# A nanobody against a mosquito palmitoyl-protein hydrolase

The starting nanobody met its target, a palmitoyl-protein hydrolase from Culicidae, with CDR1 against a helix and CDR3 spread mostly across neighboring loops. All structures and binding outcomes here were computed, with no affinity measurements behind them.

Target: MRLIEKVFHPTGKTHVGTLIFFHGSGDTGNGLTEWIRFLLGRDMEFPHIRVVIPTAPVQPYAPMGGENSNVWFNRKRIEMDCPEIRTSLASIYDTVNEMLVREMAQGVPADKIIVGGFSMGGALALHTAYHLNRDLAGAFAISSFLNTGSIVYDSLDGVSQDERLPSLMMFHGERDTLVPPEWGQTTFDELAKLGVRGQFVPHRSAMHEIKKDQLLQVIKWANELIPEPKEPSPSPSPSPPPATTKKTAPAKRGKL

Starting design: QVQLVESGGGLVQPGGSLRLSCAASGFLFSVFHMAWFRQAPGKEREGVSWLNPGGDRATYVDSVKDRFTISRHNANNTVYLQMNMLKPEDTAIYYCAAAFDAVAIRRVDDPDYWGQGTQVTVSS

Predicted starting complex, target first:
């Protein structure tokens, strides 16, 4: 299945990497884009990294009483000890794998792809980086958790200590009552025990939300994982077109 | 600074109508889920109605279905609750709430932002 995507092409001459940002339950790619723009005062853009913000399929979501919602996968409850719904995960795995294949077909190797997200979208990013494709550059998750006994943990259990894993950044609001920060901390600690290297960054005043300084840290970290090339190649490269939402807003506001 | 300010509460006879308004500022209203909650005297706060950012998907607790209508006007940063066929059991303080996350807006403790509430009294 091909998702609807908001895309921000590299603002410079080269496409070195890709960052995929998954929204939270009940949101869309447009909604997340607008909130990022509100927080940053500009779109999330890079000279050398393509940014992709897909919209989840509409499906029944049990925590909303079975109401149709834009969600990546279903679950019975928002609880750590609630089992994952394997059939729901399998469906979205195929979609995400196809998305990664399309990015790699553009010449971006897996180790130049970052996945990340907010809430359920951050959980999907962890599944992507630690279950679907462990060659990725990194993953970030904001206010996210993995279920106890997650398939992600099973997938990592057999990994050699010499295998390189995607770098991790996790962020969590300390006032989050929907996804308690302890769930994010436990998730980070379990991943760390399994060999994942990274940071867990609490935010003292945040509830279940994205904060500007978290996005700024994601941007800095993405540039560290996928550095901008030194001098440009003398070969001509086409200028990337502006993103469609960038044409409806002044492009200069969104430069990093 | 984020503000949600409710208005339109008051005293009304059973069977009457009221329209509540909640004016929002300090956040990007158009991307937030909005809700009305209420708290009757001596009771816990409970959800009443919920509305997605686009304003086209409304839900209601069973006790108010067909009597209450939630709506929003994103250009004016305002959410409304039209309350018809009011009953004494609708007497409560009504609170406007906002959350970015669709599930958070459904939980009594999880919305990002709250108003201070407006009193609705349905007196026989």
């Amino acid at each position: 299945m091909r998702l609807i995507e908001k895309v921000f092409h590299p603002t410079g001459k080269t496409h070195v990497g890709t960052l995929i940002f998954f929204h939270g339950s009940g949101d869309t790619g447009n909604g997340l884009t607008e909130w990022i723009r509100f927080l940053l005062g500009r779109d999330m853009e890079f000279p050398h990294i393509r940014v992709v913000i897909p919209t989840a399929p509409v499906q029944p979501y049990a925590p909303m009483g079975g109401e149709n919602s834009n969600v990546w996968f279903n679950r019975k409850r928002i609880e750590m000890d609630c089992p994952e719904i394997r059939t729901s995960l399998a469906s979205i795995y195929d979609t995400v794998n196809e998305m990664l294949v399309r990015e790699m077909a553009q010449g971006v190797p897996a180790d130049k792809i970052i996945v990340g997200g907010f809430s359920m979208g951050g959980a999907l990013a962890l599944h992507t980086a630690y279950h679907l494709n462990r060659d990725l550059a990194g993953a970030f998750a904001i206010s996210s958790f993995l279920n106890t006994g997650s398939i992600v943990y099973d997938s990592l259990d057999g990994v050699s200590q010499d295998e390189r894993l995607p770098s991790l950044m996790m962020f969590h609001g300390e006032r989050d009552t929907l996804v308690p920060p302890e769930w994010g901390q436990t998730t980070f600690d379990e991943l760390a025990k399994l060999g994942v290297r990274g940071q867990f960054v609490p935010h003292r005043s945040a509830m279940h939300e994205i904060k500007k300084d978290q996005l700024l840290q994601v941007i800095k970290w993405a540039n560290e994982l996928i550095p901008e090339p030194k001098e440009p190649s003398p070969s001509p490269s086409p200028s990337p077109p502006p993103a469609t939402t960038k044409k409806t807003a002044p492009a200069k506001r969104g430069k990093l | 600074q984020v503000q949600l300010v409710e208005s339109g509460g008051g005293l009304v006879q059973p069977g009457g109508s009221l329209r509540l308004s909640c004016a929002a500022s300090g956040f990007l209203f158009s991307v937030f889920h909005m809700a009305w909650f209420r708290q009757a005297p001596g009771k816990e706060r409970e959800g009443v109605s919920w509305l997605n950012p686009g304003g086209d998907r409304a839900t209601y607790v069973d006790s108010v279905k067909d009597r209450f209508t939630i709506s929003r006007h994103n250009a004016n940063n305002t959410v409304y609750l039209q309350m018809n066929m009011l009953k004494p059991e609708d007497t409560a303080i009504y609170y406007c709430a906002a959350a970015f996350d669709a599930v958070a807006i459904r939980r009594v403790d999880d919305p990002d932002y709250w108003g201070q509430g407006t009193q609705v009294t349905v007196s026989s």

Numbering is sequential along each chain, without an antibody scheme. The binder's L28, V31, F32 and F100 covered the target's helical face of E34, W35 and F38. In CDR3, V103 nestled among target Y61, M64, I78 and L178, ringed by polar links: binder D101 to target H208, R106 to E67, and D110 to T177. Each trial was made on, and compared with, the working design, the best so far. All substitutions are in the binder.

## CDR3 and the target's loops

In trial 1, G26L/A104V/R106K/Y113H was expected to reduce affinity. Only R106 had made substantial contact, lying against target M64 and forming a salt bridge with E67. Lysine keeps the charge but lacks arginine's broad guanidinium group. The variant could not be placed reliably, so that explanation remained tentative.

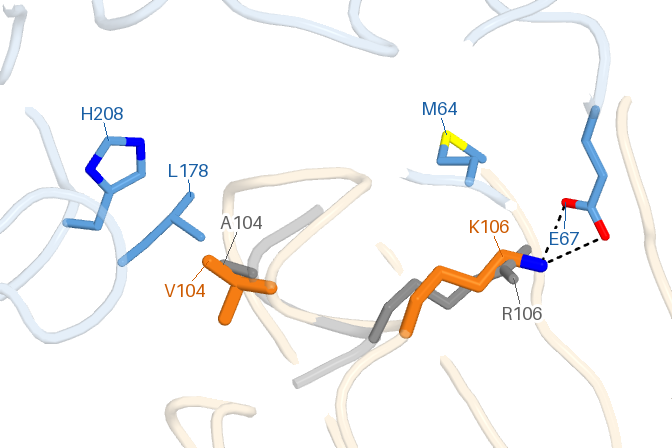
R106K and A104V near target M64, E67, L178 and H208, with old side chains gray, new ones orange and target residues blue. Here and below, any dashes link polar atoms that lie close in one sampled model; the discussion ignores those that don't recur across predictions.

V103H/D110T, in trial 2, was computed to be unfavorable. It put a larger, polar ring where valine had filled a hydrophobic niche, and removed the carboxylate of a residue hydrogen-bonded to target T177 and the L178 backbone. Either could have mattered, and no dependable pose emerged.

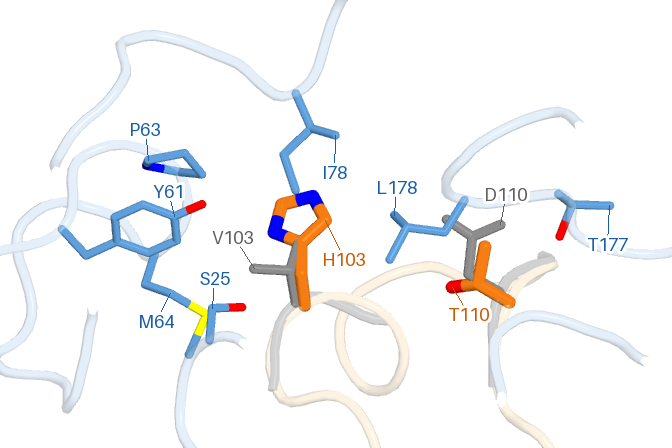
V103H and D110T with target S25, Y61, P63, M64, I78, T177 and L178.

Predicted binding was reduced by L28A/S30G/D101A/Y113N in trial 3. The variant's position was uncertain, but the alanines could hardly reproduce L28's packing on the target helix or D101's hydrogen bond to target H208. Binder S30 and Y113 had only grazed the surface.

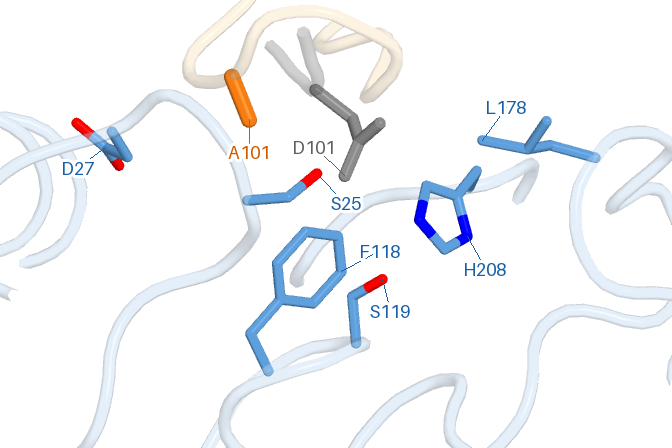
D101A with target S25, D27, F118, S119, L178 and H208.

## The helix and the patch around H208

In trial 4, L28Y/D112N was expected to enhance affinity greatly, and it became the working design. Binder D112 had sat near the like charge of target E209, whereas neutral asparagine hydrogen-bonded to the H208 backbone. Tyrosine kept leucine's contacts with target E34 and F38. Binder F27 also settled against the helix as F32 left it, and D101's hydrogen bond moved from target H208 to S25. Relief of repulsion is an appealing explanation, though neither substitution was tried alone.

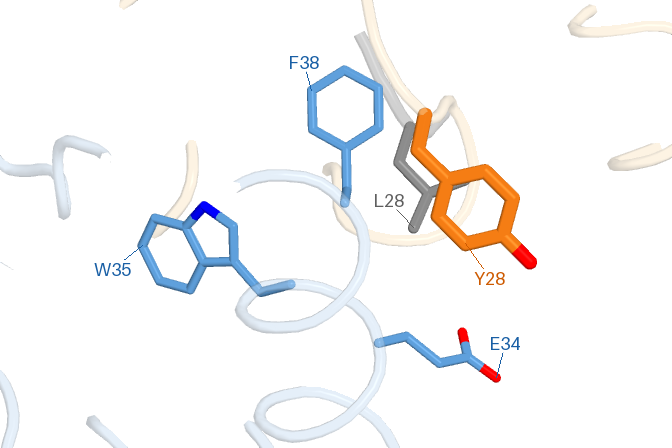
L28Y beside target E34, W35 and F38.

Trial 5, D101R/D109N, was predicted to be very harmful and gave no trustworthy pose. Besides bonding to target S25, D101 had fitted against L178 and H208, a space that may not suit a long, positive side chain. Binder residue 109 had bonded to target T177 through its backbone, which asparagine could in principle still do.

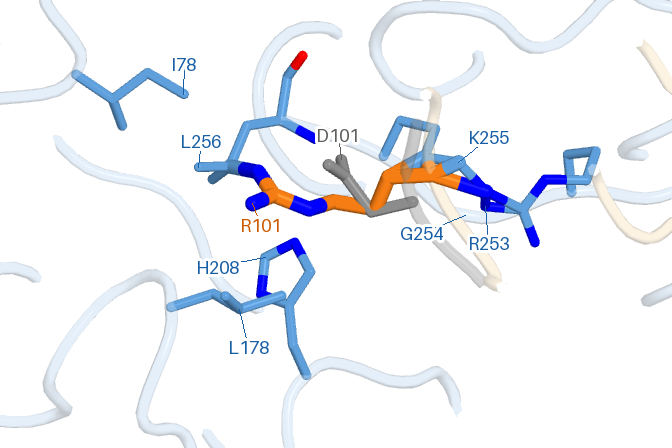
D101R with target I78, L178, H208, R253, G254, K255 and L256.

## Around the edges of the interface

S30K/A104W sharply reduced predicted binding in trial 6. Both positions had been marginal, and both gained contacts: K30 formed a salt bridge with target E34, and W104 lay against M64. However, binder F27 lost the helix, A102 left target M64, and W50, R57 and T59 came into contact. The bulky tryptophan may have shifted the nanobody into a poorer fit.

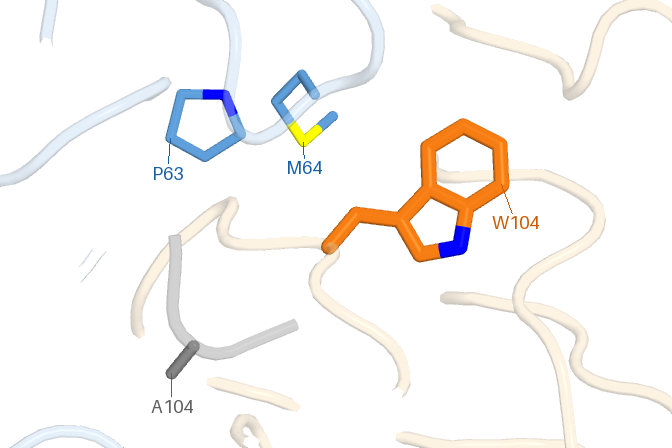
A104W near target P63 and M64, with the old binder laid onto the new pose.

In trial 7, G26L/D110Y/P111A/Y113H was computed to be strongly unfavorable. Tyrosine still rested on target T177 and L178 but lost aspartate's hydrogen bond to T177, suggesting that packing alone was a poor replacement. The other substituted positions had little contact before or after, while binder F27 slipped off target W35.

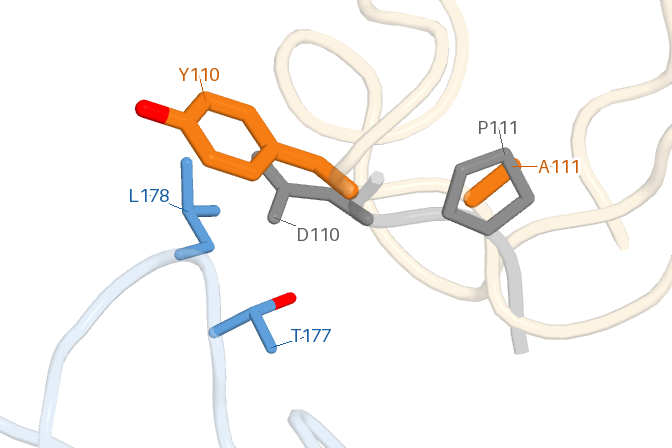
D110Y and P111A beside target T177 and L178.

Y28T/D101G/R106S/D109F, trial 8, was expected to reduce affinity severely. It removed an aromatic ring from the target helix, the side chain bonded to target S25, and the salt bridge to E67, while adding bulk near T177. Without a credible pose, these effects could not be separated.

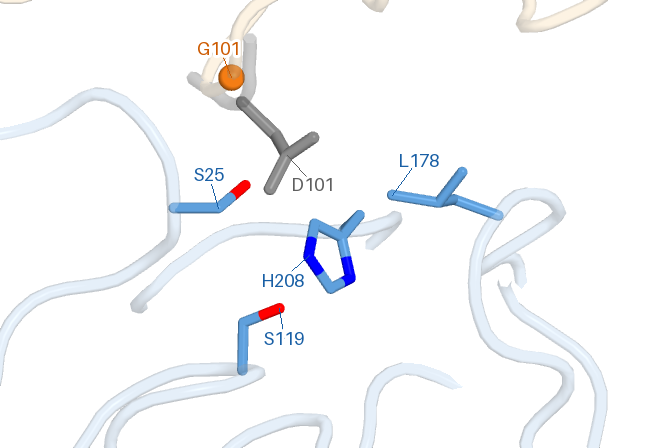
D101G with target S25, S119, L178 and H208, the variant laid onto the earlier design's pose.

## The nonpolar surfaces at F38, M64 and L178

Predicted binding was greatly reduced in trial 9 by Y28W/R107L. Tryptophan kept target F38 but lost tyrosine's contact with E34. R107 had lain against target L178, whereas the shorter leucine merely brushed P63, M64 and I78. Binder F27 and D101 lost packing too, so greater hydrophobicity apparently did not make up for a poorer shape.

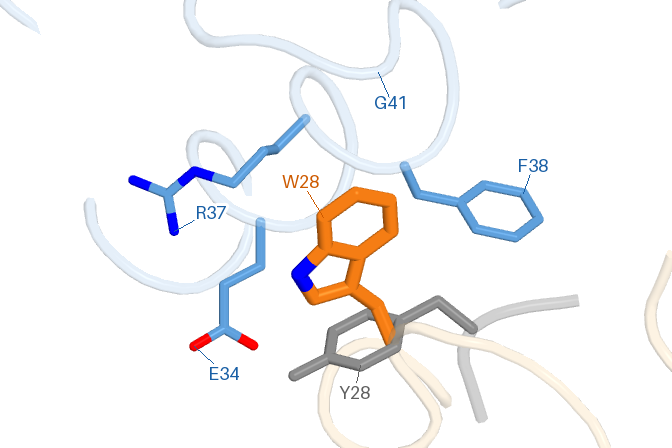
Y28W with target E34, R37, F38 and G41.

Trial 10, V103A/P111S, was predicted to be highly harmful. Valine had packed against target M64, I78 and L178, but alanine scarcely reached S25 and I78, probably leaving the niche underfilled. Binder position 111 stayed peripheral, though losing proline could have loosened the loop. A102 gained a backbone hydrogen bond to target S25, while N112 lost its bond to H208.

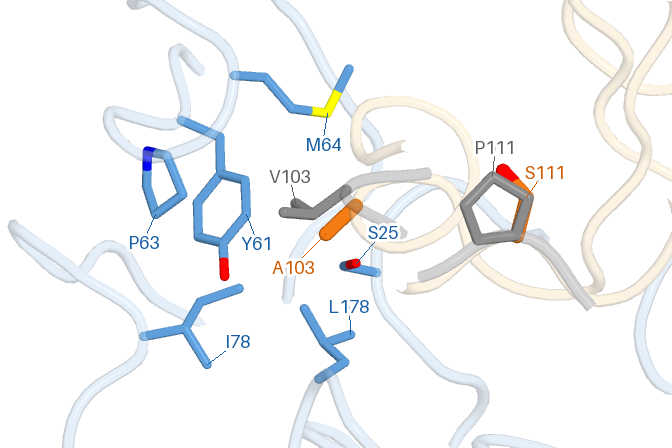
V103A and P111S with target S25, Y61, P63, M64, I78 and L178.

In trial 11, S30T/R57D/V103A/R106P was computed to be very unfavorable, and its placement was unresolved. It again trimmed valine, while proline removed the salt bridge to target E67 and may have distorted CDR3. Binder S30 had made no steady contact, and R57 had only skimmed target V58 and N68.

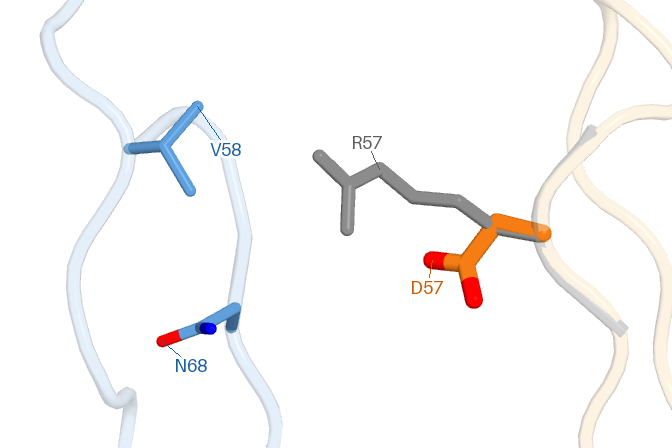
R57D near target V58 and N68, the variant laid onto the earlier design's pose.

R106Y/R107M was expected to reduce affinity considerably in trial 12. Tyrosine preserved packing on target M64 but could not form the salt bridge with E67. Methionine lay against target P63 and M64 instead of L178. With no other contact changes seen, the arginines' charge and reach seemed valuable.

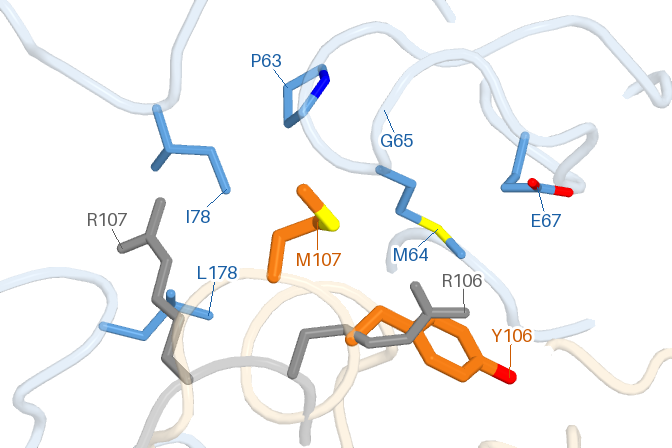
R106Y and R107M with target P63, M64, G65, E67, I78 and L178.

## CDR1 and the contacts near T177

In trial 13, F27D/H33F improved predicted binding and became the working design. Phenylalanine, like histidine before it, rested on target G26, where the absence of a side chain lets a ring approach the backbone. Aspartate kept target F38 but gave up W35. New hydrogen bonds joined binder S30 to target E34 and A102 to the S25 backbone, while N112 switched from H208 to E209. The gain may have come from this resettling, as the substituted residues' own contacts did not explain it.

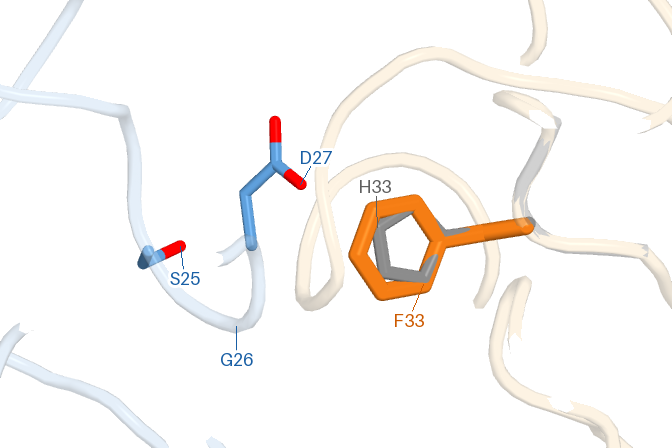
H33F beside target S25, G26 and D27.

Predicted binding was essentially unchanged by G54S/D109N in trial 14, and the working design stayed as it was. Binder position 54 made no steady contact either way, and N109 kept the backbone bond to target T177. This suggested that D101R had been the main problem in trial 5, albeit on a different background.

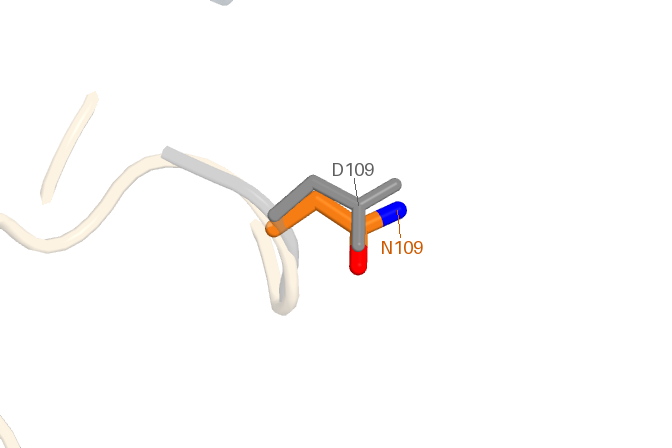
D109N, with no target residue close enough to be drawn.

Trial 15, D27F/Y28L/G54S/D109N, was predicted to be helpful and was carried forward. Where aspartate had packed only on target F38, the restored F27 spanned W35, F38 and L39, a nonpolar surface well suited to a ring. Leucine traded tyrosine's contact with target L39 for E34, and binder N112 returned to the H208 backbone. Since G54S/D109N had been harmless by itself, the gain probably came from the pair at 27 and 28.

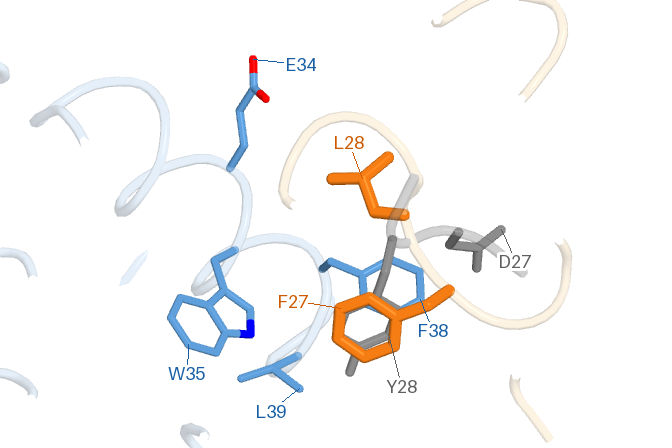
Y28L and D27F against target E34, W35, F38 and L39.

In trial 16, F27V/F33N/A104E/D110E was computed to be markedly unfavorable. Valine only grazed target F38, and asparagine lost target G26, so both rings' packing was gone. E104 gained contact with target L178, while E110 kept the hydrogen bond to T177 but no longer packed on L178. The thinner CDR1 surface was a plausible cause.

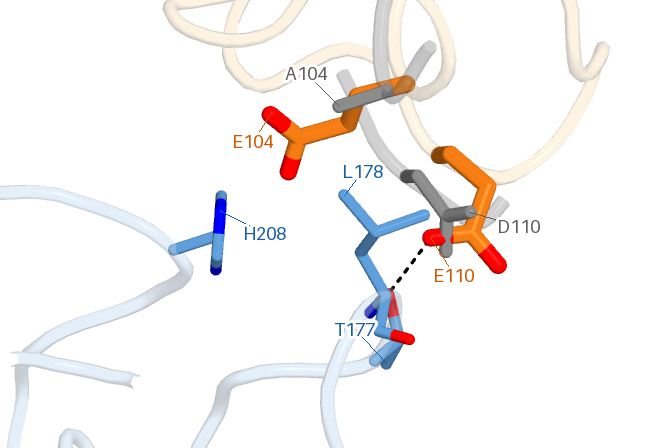
D110E and A104E with target T177, L178 and H208.

F27W/L28Y/F33L/D110E, in trial 17, greatly reduced predicted binding. The larger residues at 27 and 28 covered less of the target helix, each packing only on F38. Leucine still reached target G26, and glutamate bonded to T177 and the L178 backbone. However, binder R107 and N109 lost their hold on that same loop, perhaps displaced by the longer acid.

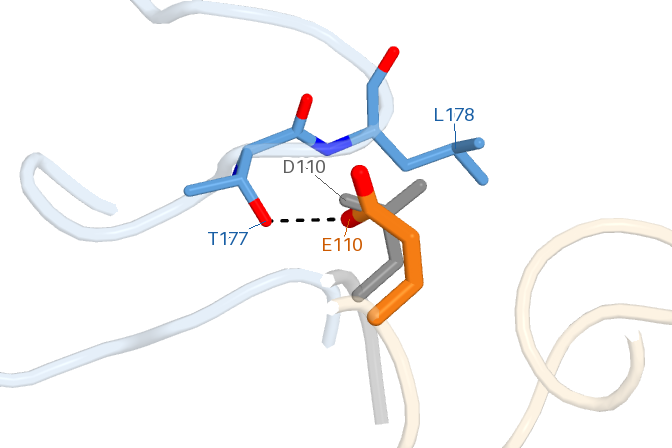
D110E beside target T177 and L178.

## What this target asks of a binder

The best design came from trial 15. It differed from the start by H33F/G54S/D109N/D112N, had a confidently modelled interface, and was expected to bind much more strongly.

Final design: QVQLVESGGGLVQPGGSLRLSCAASGFLFSVFFMAWFRQAPGKEREGVSWLNPSGDRATYVDSVKDRFTISRHNANNTVYLQMNMLKPEDTAIYYCAAAFDAVAIRRVNDPNYWGQGTQVTVSS

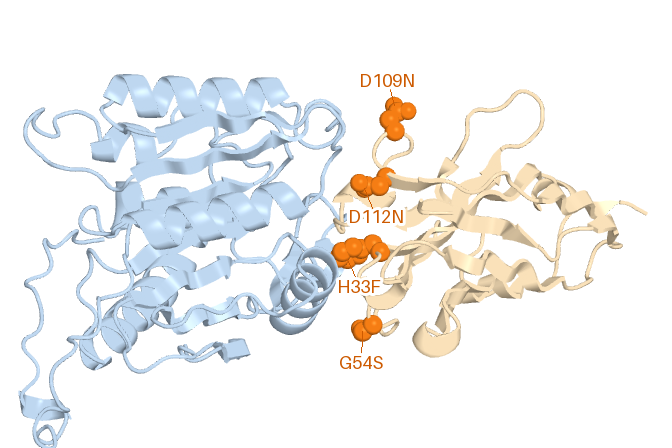
The final complex, with the target pale blue, the binder pale orange and side chains that differ from the start as orange spheres.

Substitutions always came in groups, so preferences at single positions remain inferences. In CDR1, the predictions favored well-fitted hydrophobic side chains: F27 and L28 on the target helix, supported by V31, and F33 over target G26.

In CDR3, they favored a compact, branched V103 in the hydrophobic niche, with short acids at 101 and 110 bonding to target S25 and T177. They also favored arginine at 106 for target E67, arginine at 107 against L178, and neutral asparagine at 112 near H208 and E209. Binder positions 54 and 109 tolerated modest changes.

The predictions argued against a negative charge at binder position 112, shrinking or enlarging V103, replacing those arginines or aspartates, and tryptophan at 27, 28 or 104. Added bulk and new contacts often came at the expense of existing ones.